Researcher: The target is a non-canonical purine NTP pyrophosphatase from Eubacteriales. Its site is a stretch of loops and helices, and the binder is a helical minibinder of 64 residues.

Target: MIKPMRFVTGNKRKIEEYTRLLEPYTFIPVRLIVREPQGDDQREIVRRKVLMAFAEKRASLFVDHTGLSIEAWNELPGGLTPEIWSKLGMQGFLRLMQCETNRKVTLRTIIGYCCSRRIQIFEAEMQGVVATQPDGAGDTWECLFIPEGFDKSLASLTVEERIKVTARAKAARKFKKFLDSQAVRTW

Starting binder: MIEEVREALRKLGFSEEKVEKIIRVLREEFGEDSPDAWEVFLFVVKQQIKKRKQLEEYALESSS

The two are predicted to dock like this:
Amino acid sequence: MIKPMRFVTGNKRKIEEYTRLLEPYTFIPVRLIVREPQGDDQREIVRRKVLMAFAEKRASLFVDHTGLSIEAWNELPGGLTPEIWSKLGMQGFLRLMQCETNRKVTLRTIIGYCCSRRIQIFEAEMQGVVATQPDGAGDTWECLFIPEGFDKSLASLTVEERIKVTARAKAARKFKKFLDSQAVRTW
Amino acid sequence: MIEEVREALRKLGFSEEKVEKIIRVLREEFGEDSPDAWEVFLFVVKQQIKKRKQLEEYALESSS
């Protein structure tokens, strides 16, 4: 019996987005019992997380990770964006960016997939700037990222906009293309 | 801890002016009684230093 694919997350917004992005493929959201790994860069973090999750769950699954690389900060915080955000928050980030004329930031999303020990990585980037003031609902870094070509933050985009333009959407389309190739191979 | 963060920021290539601005903001945001926050920030900077050193080593391999 083939178990349904799992998605390691506790984030309801991610569940909604991937549900739309991966149609007709389905998944079951799960959480890890073990502590999430840390590492040097995003790919290493994702590889370690997906392997640990596979060992725990014994089912095919995927994880994702998003990091911000701020040009004026020599690409900090990178793959450790969640850790830094937990200590600085919105106001701390804004104060560090105060008076920076170079507000360029790259957002990178990486999806890791594991089925029977093979790891596949799907990634995409998007460019933007760090906002001068928060925009949109909530208190996440998405309130501070204004994508290139937009005049509002990620937090202010509708789900329809996000699934068309974001790095997550682009990475998920690569992942879906891989899944499509696996289904065709049975024939 | 603050001195370790200052040194790490220098190694990552920030100017002295920017190092002192960053330290000032972190003092205001973390306070002096939040060693966990200072340790997390130091760890993040050290990981970026390590990443840059690895990239430089790859470049040297191609030239040597």
């Amino acid at each position: 019996m083939i178990k349904p694919m799992r998605f390691v997350t506790g984030n309801k917004r991610k569940i909604e987005e991937y549900t739309r992005l991966l149609e007709p493929y389905t998944f079951i959201p799960v959480r890890l019992i073990v502590r999430e790994p840390q590492g040097d860069d995003q790919r290493e973090i994702v590889r370690r997380k997906v392997l640990m999750a596979f060992a725990e769950k014994r089912a095919s699954l995927f994880v994702d990770h998003t990091g911000l690389s701020i040009e004026a900060w020599n690409e900090l915080p990178g793959g450790l964006t969640p850790e830094i955000w937990s200590k600085l928050g919105m106001q701390g980030f804004l104060r560090l960016m105060q008076c920076e004329t170079n507000r360029k930031v790259t957002l990178r999303t990486i999806i890791g997939y594991c089925c029977s020990r093979r790891i596949q990585i799907f990634e995409a980037e998007m460019q933007g700037v760090v906002a001068t003031q928060p925009d949109g609902a909530g208190d996440t870094w998405e309130c501070l990222f204004i994508p290139e070509g937009f005049d509002k933050s990620l937090a202010s985009l509708t789900v329809e906009e996000r699934i068309k333009v974001t790095a997550r959407a682009k990475a998920a389309r690569k992942f879906k293309k891989f899944l499509d190739s696996q289904a065709v191979r049975t024939w | 801890m603050i001195e370790e963060v200052r040194e790490a920021l220098r190694k990552l290539g920030f100017s002295e002016e920017k190092v002192e601005k960053i330290i000032r903001v972190l003092r205001e945001e973390f306070g002096e009684d939040s060693p966990d926050a200072w340790e997390v920030f130091l760890f993040v900077v050290k990981q970026q230093i390590k990443k840059r050193k690895q990239l430089e080593e790859y470049a040297l391999e191609s030239s040597s």

Modeller: The site has a hydrophobic middle, including Leu76, Leu80, Ile84 and Leu96, bordered by charged residues such as Asp40, Lys87, Arg95 and Glu100. The binder meets it mainly with its second and third helices. All the structures and outcomes here are computed predictions, with no experiment behind them.

Researcher: The first design changes binder Val40 to Thr and Arg52 to Asn, both in the third helix. Val40 rests against target Glu83 and Lys87, while Arg52 only grazes Asn74. What happens?

Modeller: The pair is predicted to improve binding and becomes the baseline, the design that further replacements build on. Thr40 keeps the same neighbours, Asn52 has no lasting contact, and binder Gln48 loses its hydrogen bond to the Asn74 backbone. A hydroxyl may suit the charged surroundings of position 40, though either replacement could be responsible.

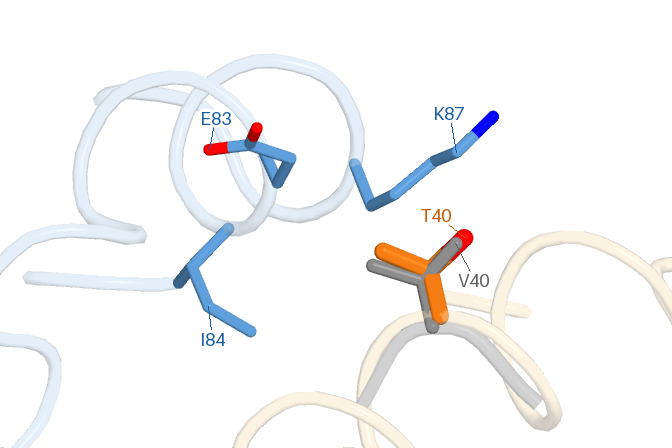
Val40 to Thr beside target Glu83, Ile84 and Lys87, with the old side chain gray, the new one orange and target residues blue. In every panel, a dashed line is a polar contact in that particular model; the discussion ignores those that don't recur across predictions.

Researcher: What about binder Ile22 to Met, in the second helix against target Leu96, with Ala37 to Ser, in the third against target Lys87?

Modeller: The predicted effect is positive, and both are kept. Each new residue touches the same partner as before, so the contacts leave the gain unexplained.

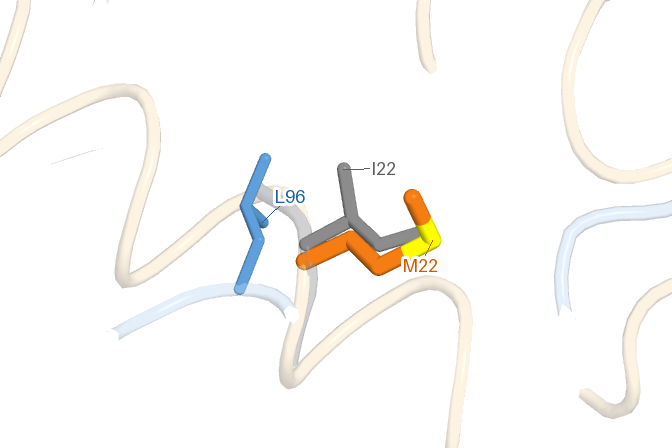
Ile22 to Met beside target Leu96.

Researcher: Binder Val44, in the third helix, lies against target Pro77, Leu80 and Ile84. How does Val44 to Ala fare?

Modeller: It is predicted to improve binding and joins the baseline. Ala44 gives up Pro77 but retains the others. Binder Val45 now reaches target Leu76, and binder Gln47 trades Leu80 for a hydrogen bond to the Asp40 backbone. The smaller side chain probably lets the helix settle more comfortably.

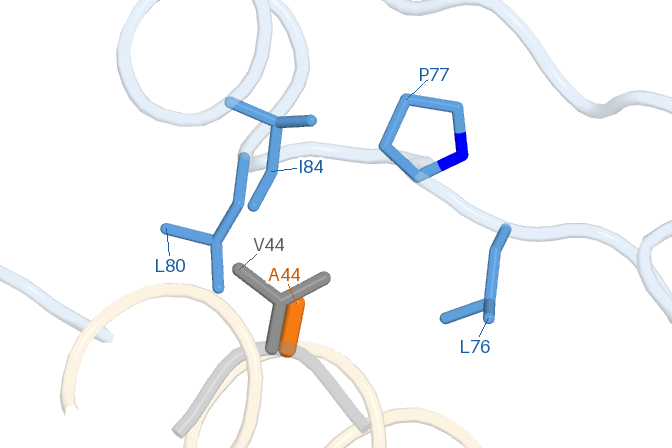
Val44 to Ala among target Leu76, Pro77, Leu80 and Ile84.

Researcher: Next are binder Phe30 to Trp and Phe43 to Leu. Phe30, in the second helix, touches target Lys87 and Leu88; Phe43, in the third, touches Gln38 and Leu80.

Modeller: Together they have a positive predicted effect and are carried forward. Trp30 retains its partners and adds a hydrogen bond to the Lys87 backbone. Leu43 keeps only Leu80, and binder Leu26 gains target Leu96. The indole NH, a donor that phenylalanine lacks, may contribute, but its share is not isolated.

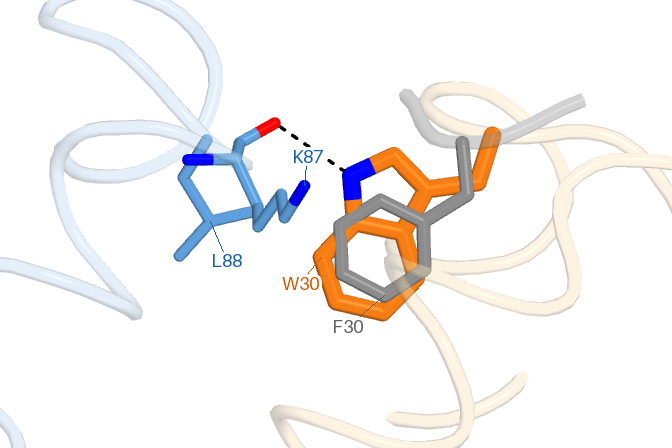
Phe30 to Trp beside target Lys87 and Leu88.

Researcher: And binder Glu28 to Asn with Phe41 to His? Glu28 brushes target Arg95 from the second helix, and Phe41 leans on Ile84 from the third.

Modeller: That is predicted to impair binding severely, so the baseline stands. The binder cannot be placed reliably, leaving no new contacts to read. A polar ring beside hydrophobic Ile84 is a plausible cost, as is losing the negative charge near Arg95.

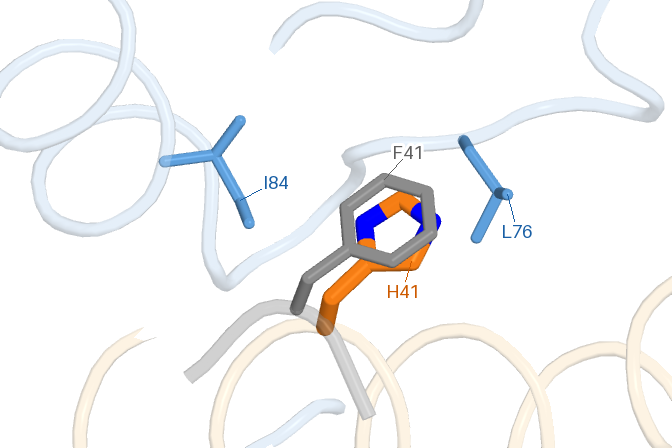
Phe41 to His near target Leu76 and Ile84.

Researcher: Another design combines binder Trp30 to Phe, Gln47 to Arg and Gln48 to Lys. Trp30 holds target Lys87 and Leu88. In the third helix, Gln47 bonds to the Gly39 backbone and touches Asp40 and Leu80, while Gln48 meets Glu75.

Modeller: The predicted effect is strongly negative, and none is kept. Phe30 loses the backbone hydrogen bond, Arg47 scarcely reaches Asp40, and Lys48 shifts to Asn74 and Leu76. Binder Phe14 and Val45 both leave Leu76. Lost hydrogen bonds and disturbed hydrophobic packing may share the blame.

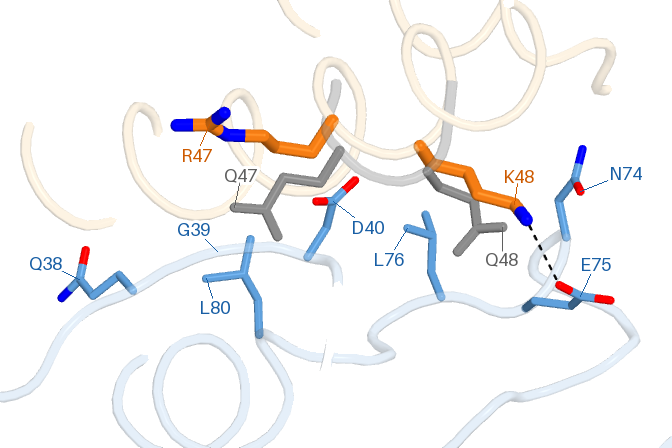
Gln47 to Arg and Gln48 to Lys, with target residues including Gly39, Asp40, Asn74, Glu75 and Leu76.

Researcher: What of binder Lys21 to Phe, in the second helix, and Ser63 to Gly, near the C-terminus? Neither old residue contacts the target consistently.

Modeller: Predicted binding is about the same, so the baseline stays. Phe21 reaches target Leu96 and Gly63 remains free; the added contact brings no evident gain in this pairing.

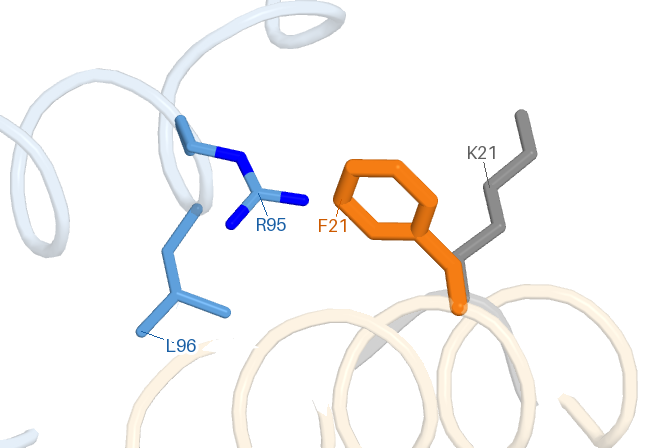
Lys21 to Phe near target Arg95 and Leu96.

Researcher: Then binder Gln47 to Lys and Lys50 to Arg. Gln47 sits by target Gly39, Asp40 and Leu80, and Lys50, a turn further along, forms a salt bridge with Asp40.

Modeller: The predicted effect is neutral, and neither is adopted. Lys47 preserves the Gly39 backbone bond and the Leu80 contact, and Arg50 preserves the salt bridge. They seem to do much the same jobs.

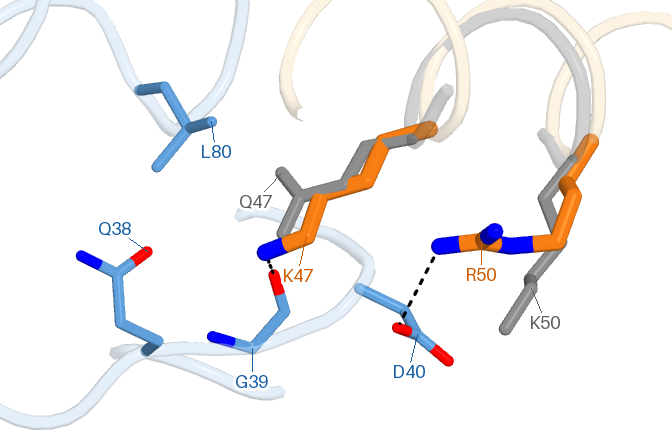
Gln47 to Lys and Lys50 to Arg beside target Gln38, Gly39, Asp40 and Leu80.

Researcher: How about binder Phe14 to Trp, Leu43 to Arg and Gln48 to Lys? Phe14, in the loop after the first helix, nestles against target Trp73, Asn74 and Leu76. Leu43 touches Leu80, and Gln48 touches Glu75.

Modeller: This design is predicted to impair binding greatly and is dropped. Trp14 keeps Trp73 and hydrogen-bonds to Asn74 but leaves Leu76. Arg43 exchanges Leu80 for a bond to Gln38, and Lys48 moves to Asn74. Binder Leu12 loses Leu76 and its backbone bond to Asn74, and binder Ala44 loses Ile84. The new polar contacts apparently cannot repay the lost packing.

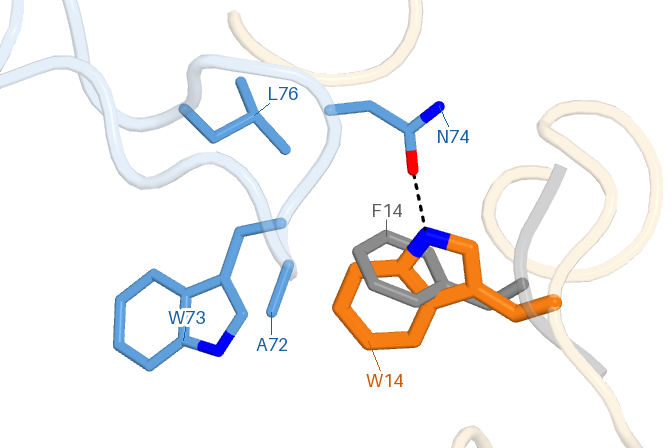
Phe14 to Trp beside target Ala72, Trp73, Asn74 and Leu76.

Researcher: Binder Lys46, in the third helix, has no regular partner on the target. What does Lys46 to Arg do?

Modeller: It leaves predicted binding essentially unchanged and is not kept. Arg46 finds no partner either, as might be expected of a conservative swap outside the interface.

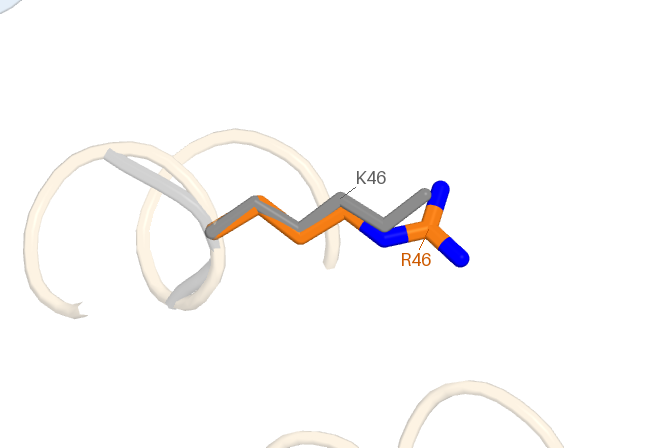
Lys46 to Arg, with no target residue near enough to show.

Researcher: Now binder Glu28 to Met, Ala44 to Val and Lys50 to Glu. Glu28 skims target Arg95, Ala44 fits against Leu80 and Ile84, and Lys50 pairs with Asp40.

Modeller: A large negative effect is predicted, so the baseline holds. Met28 and Glu50 make no stable contact. Val44 regains Pro77 while binder Val45 loses Leu76. Valine was already less favorable than alanine here, and turning the partner of Asp40 into an acid probably adds to the cost.

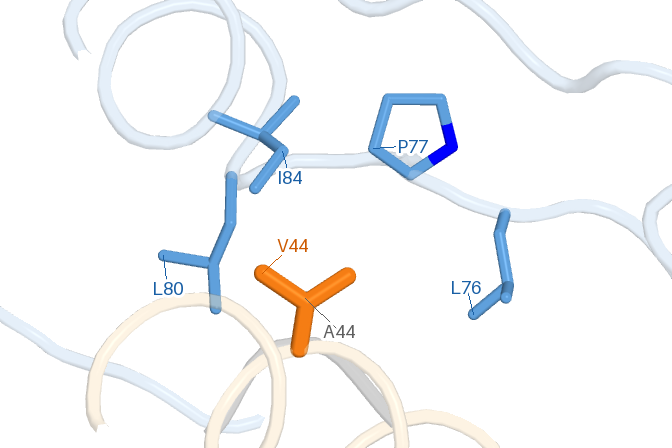
Ala44 to Val among target Leu76, Pro77, Leu80 and Ile84.

Researcher: And binder Leu55 to Lys? The leucine lies far along the third helix, without a persistent target contact.

Modeller: No real change in binding is predicted, and the leucine stays. Lys55 also fails to engage the target, which likely explains the indifference.

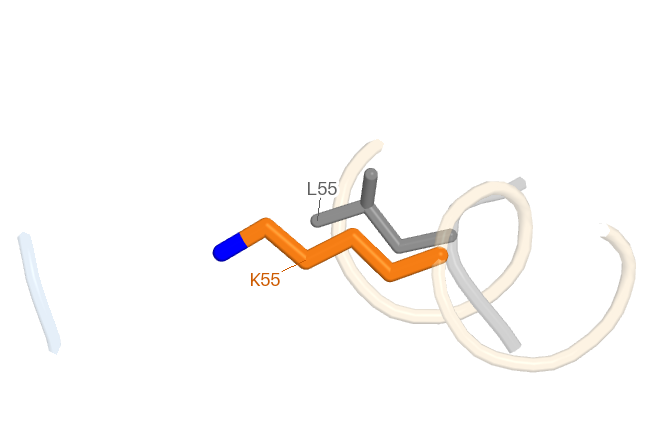
Leu55 to Lys, with no target residue within drawing range.

Researcher: Its neighbour, binder Gln54, also lacks a regular contact. What about Gln54 to Arg?

Modeller: The predicted effect is roughly nil, so it is not carried forward. Arg54 does touch target Asp40 and forms salt bridges with Asp40 and Asp41. Such pairs at the rim may gain little over contact with water.

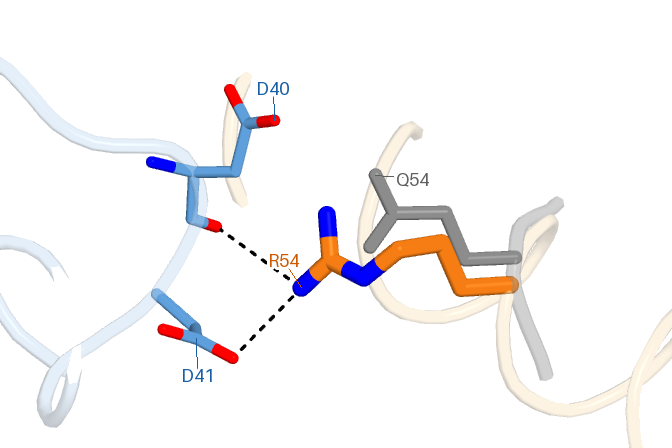
Gln54 to Arg beside target Asp40 and Asp41.

Researcher: Consider binder Val25 to His, Ser37 to Glu and Ala44 to Trp. Val25, in the second helix, covers target Arg95 and Leu96; Ser37 touches Lys87; Ala44 faces Leu80 and Ile84.

Modeller: These are predicted to impair binding sharply, and all are discarded. No trustworthy arrangement of the complex emerges. Since even valine is less favorable at position 44, tryptophan probably crowds the target, though the other replacements may also hurt.

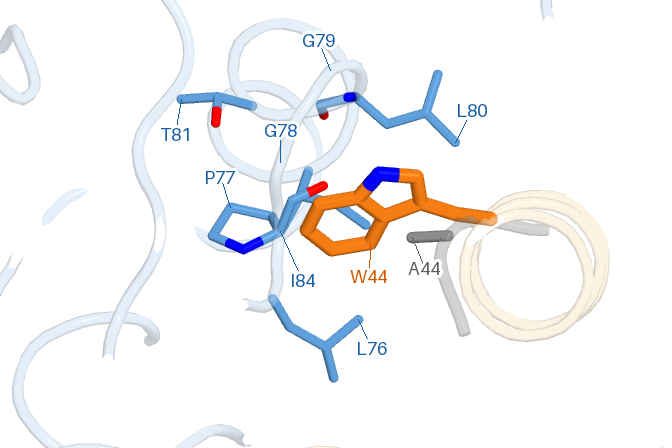
Ala44 to Trp, overlaid on the baseline's pose, with target residues including Leu76, Pro77, Leu80 and Ile84.

Researcher: What follows from binder Leu12 to Ala with Phe14 to Tyr? Leu12, in the first helix, touches target Asn74 and Leu76 and bonds to Asn74 through its own backbone. Phe14 touches those residues and Trp73.

Modeller: The predicted effect is heavily negative, and the baseline is retained. Ala12 keeps just the backbone bond. Tyr14 stays on Trp73 and Asn74 and bonds to the Trp73 backbone, but both positions lose Leu76, as does binder Val45. Uncovering that leucine is a likely cause.

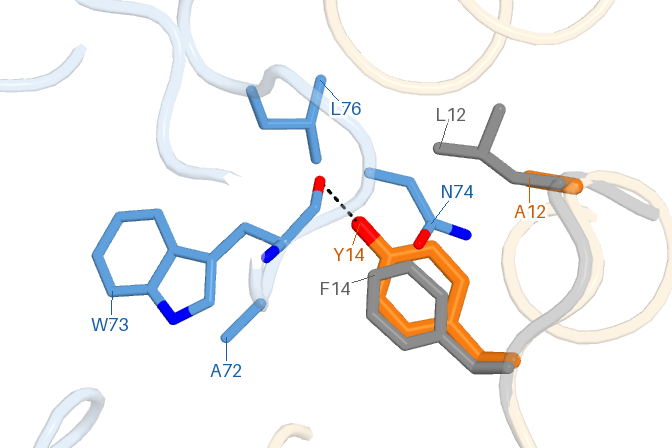
Phe14 to Tyr and Leu12 to Ala beside target Ala72, Trp73, Asn74 and Leu76.

Researcher: And binder Phe14 to Leu, Lys21 to Phe and Ser34 to Asn? Phe14 lies on target Trp73, Asn74 and Leu76, while Lys21 and the loop residue Ser34 have no settled partners.

Modeller: The combination is predicted to improve binding and becomes the baseline. Leu14 keeps Trp73 and Asn74, and although it leaves Leu76, binder Phe41 now reaches that residue. Phe21 spreads over target Leu96, Gln98 and Cys99, and Asn34 stays free. Binder Met22 gains target Trp73, and binder Lys18 closes against Glu100. A smaller residue at position 14 may let its neighbours fit better. Phe21 brought no gain in its earlier pairing, so no single replacement can be credited.

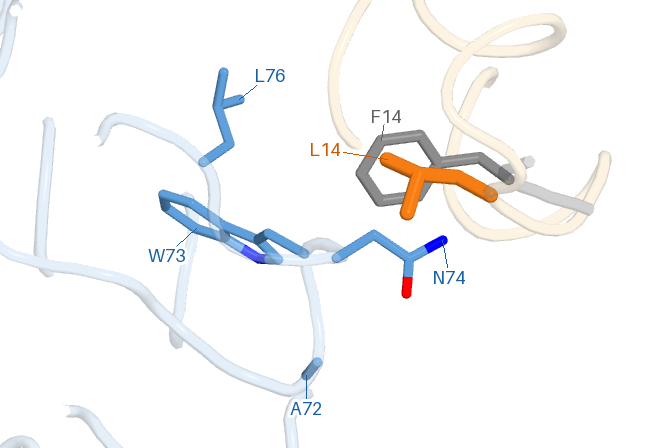
Phe14 to Leu beside target Ala72, Trp73, Asn74 and Leu76.

Researcher: Which design comes out best overall?

Modeller: That last one, which is predicted to bind far better than the start and has a confidently modelled interface. It carries Leu14, Phe21, Met22, Trp30, Asn34, Ser37, Thr40, Leu43, Ala44 and Asn52.

Final binder: MIEEVREALRKLGLSEEKVEFMIRVLREEWGEDNPDSWETFLLAVKQQIKKNKQLEEYALESSS

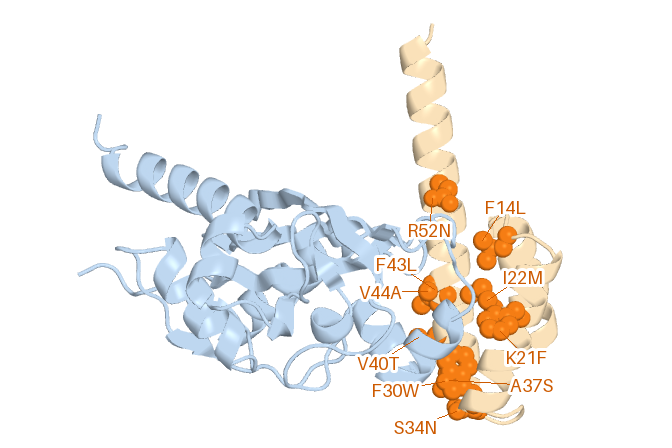
The final complex, with the target pale blue, the binder pale orange and side chains that differ from the start as orange spheres.

Researcher: So what does this target want from a binder?

Modeller: The predictions favor close hydrophobic cover of its middle. Binder Leu12, Phe41 and Val45 cover target Leu76; binder Leu43 and a small residue at 44 meet Leu80; and binder Phe21, Met22, Val25 and Leu26 surround Leu96. Leucine or phenylalanine suits position 14, beside target Trp73, and Trp30 offers both packing and a hydrogen bond at target Lys87.

At the rim, they favor a donor at binder position 47 for the target's Gly39 backbone, and complementary charges: lysine or arginine at 50 for Asp40, Lys18 for Glu100, and Glu28 and Glu29 for Arg95. Adding positive charge at 54 or 55 offers little.

They argue against bulk at 44. Less certainly, because these replacements came with others, they disfavor histidine at 41, alanine at 12, tryptophan or tyrosine at 14, lysine at 48 and an acid at 50.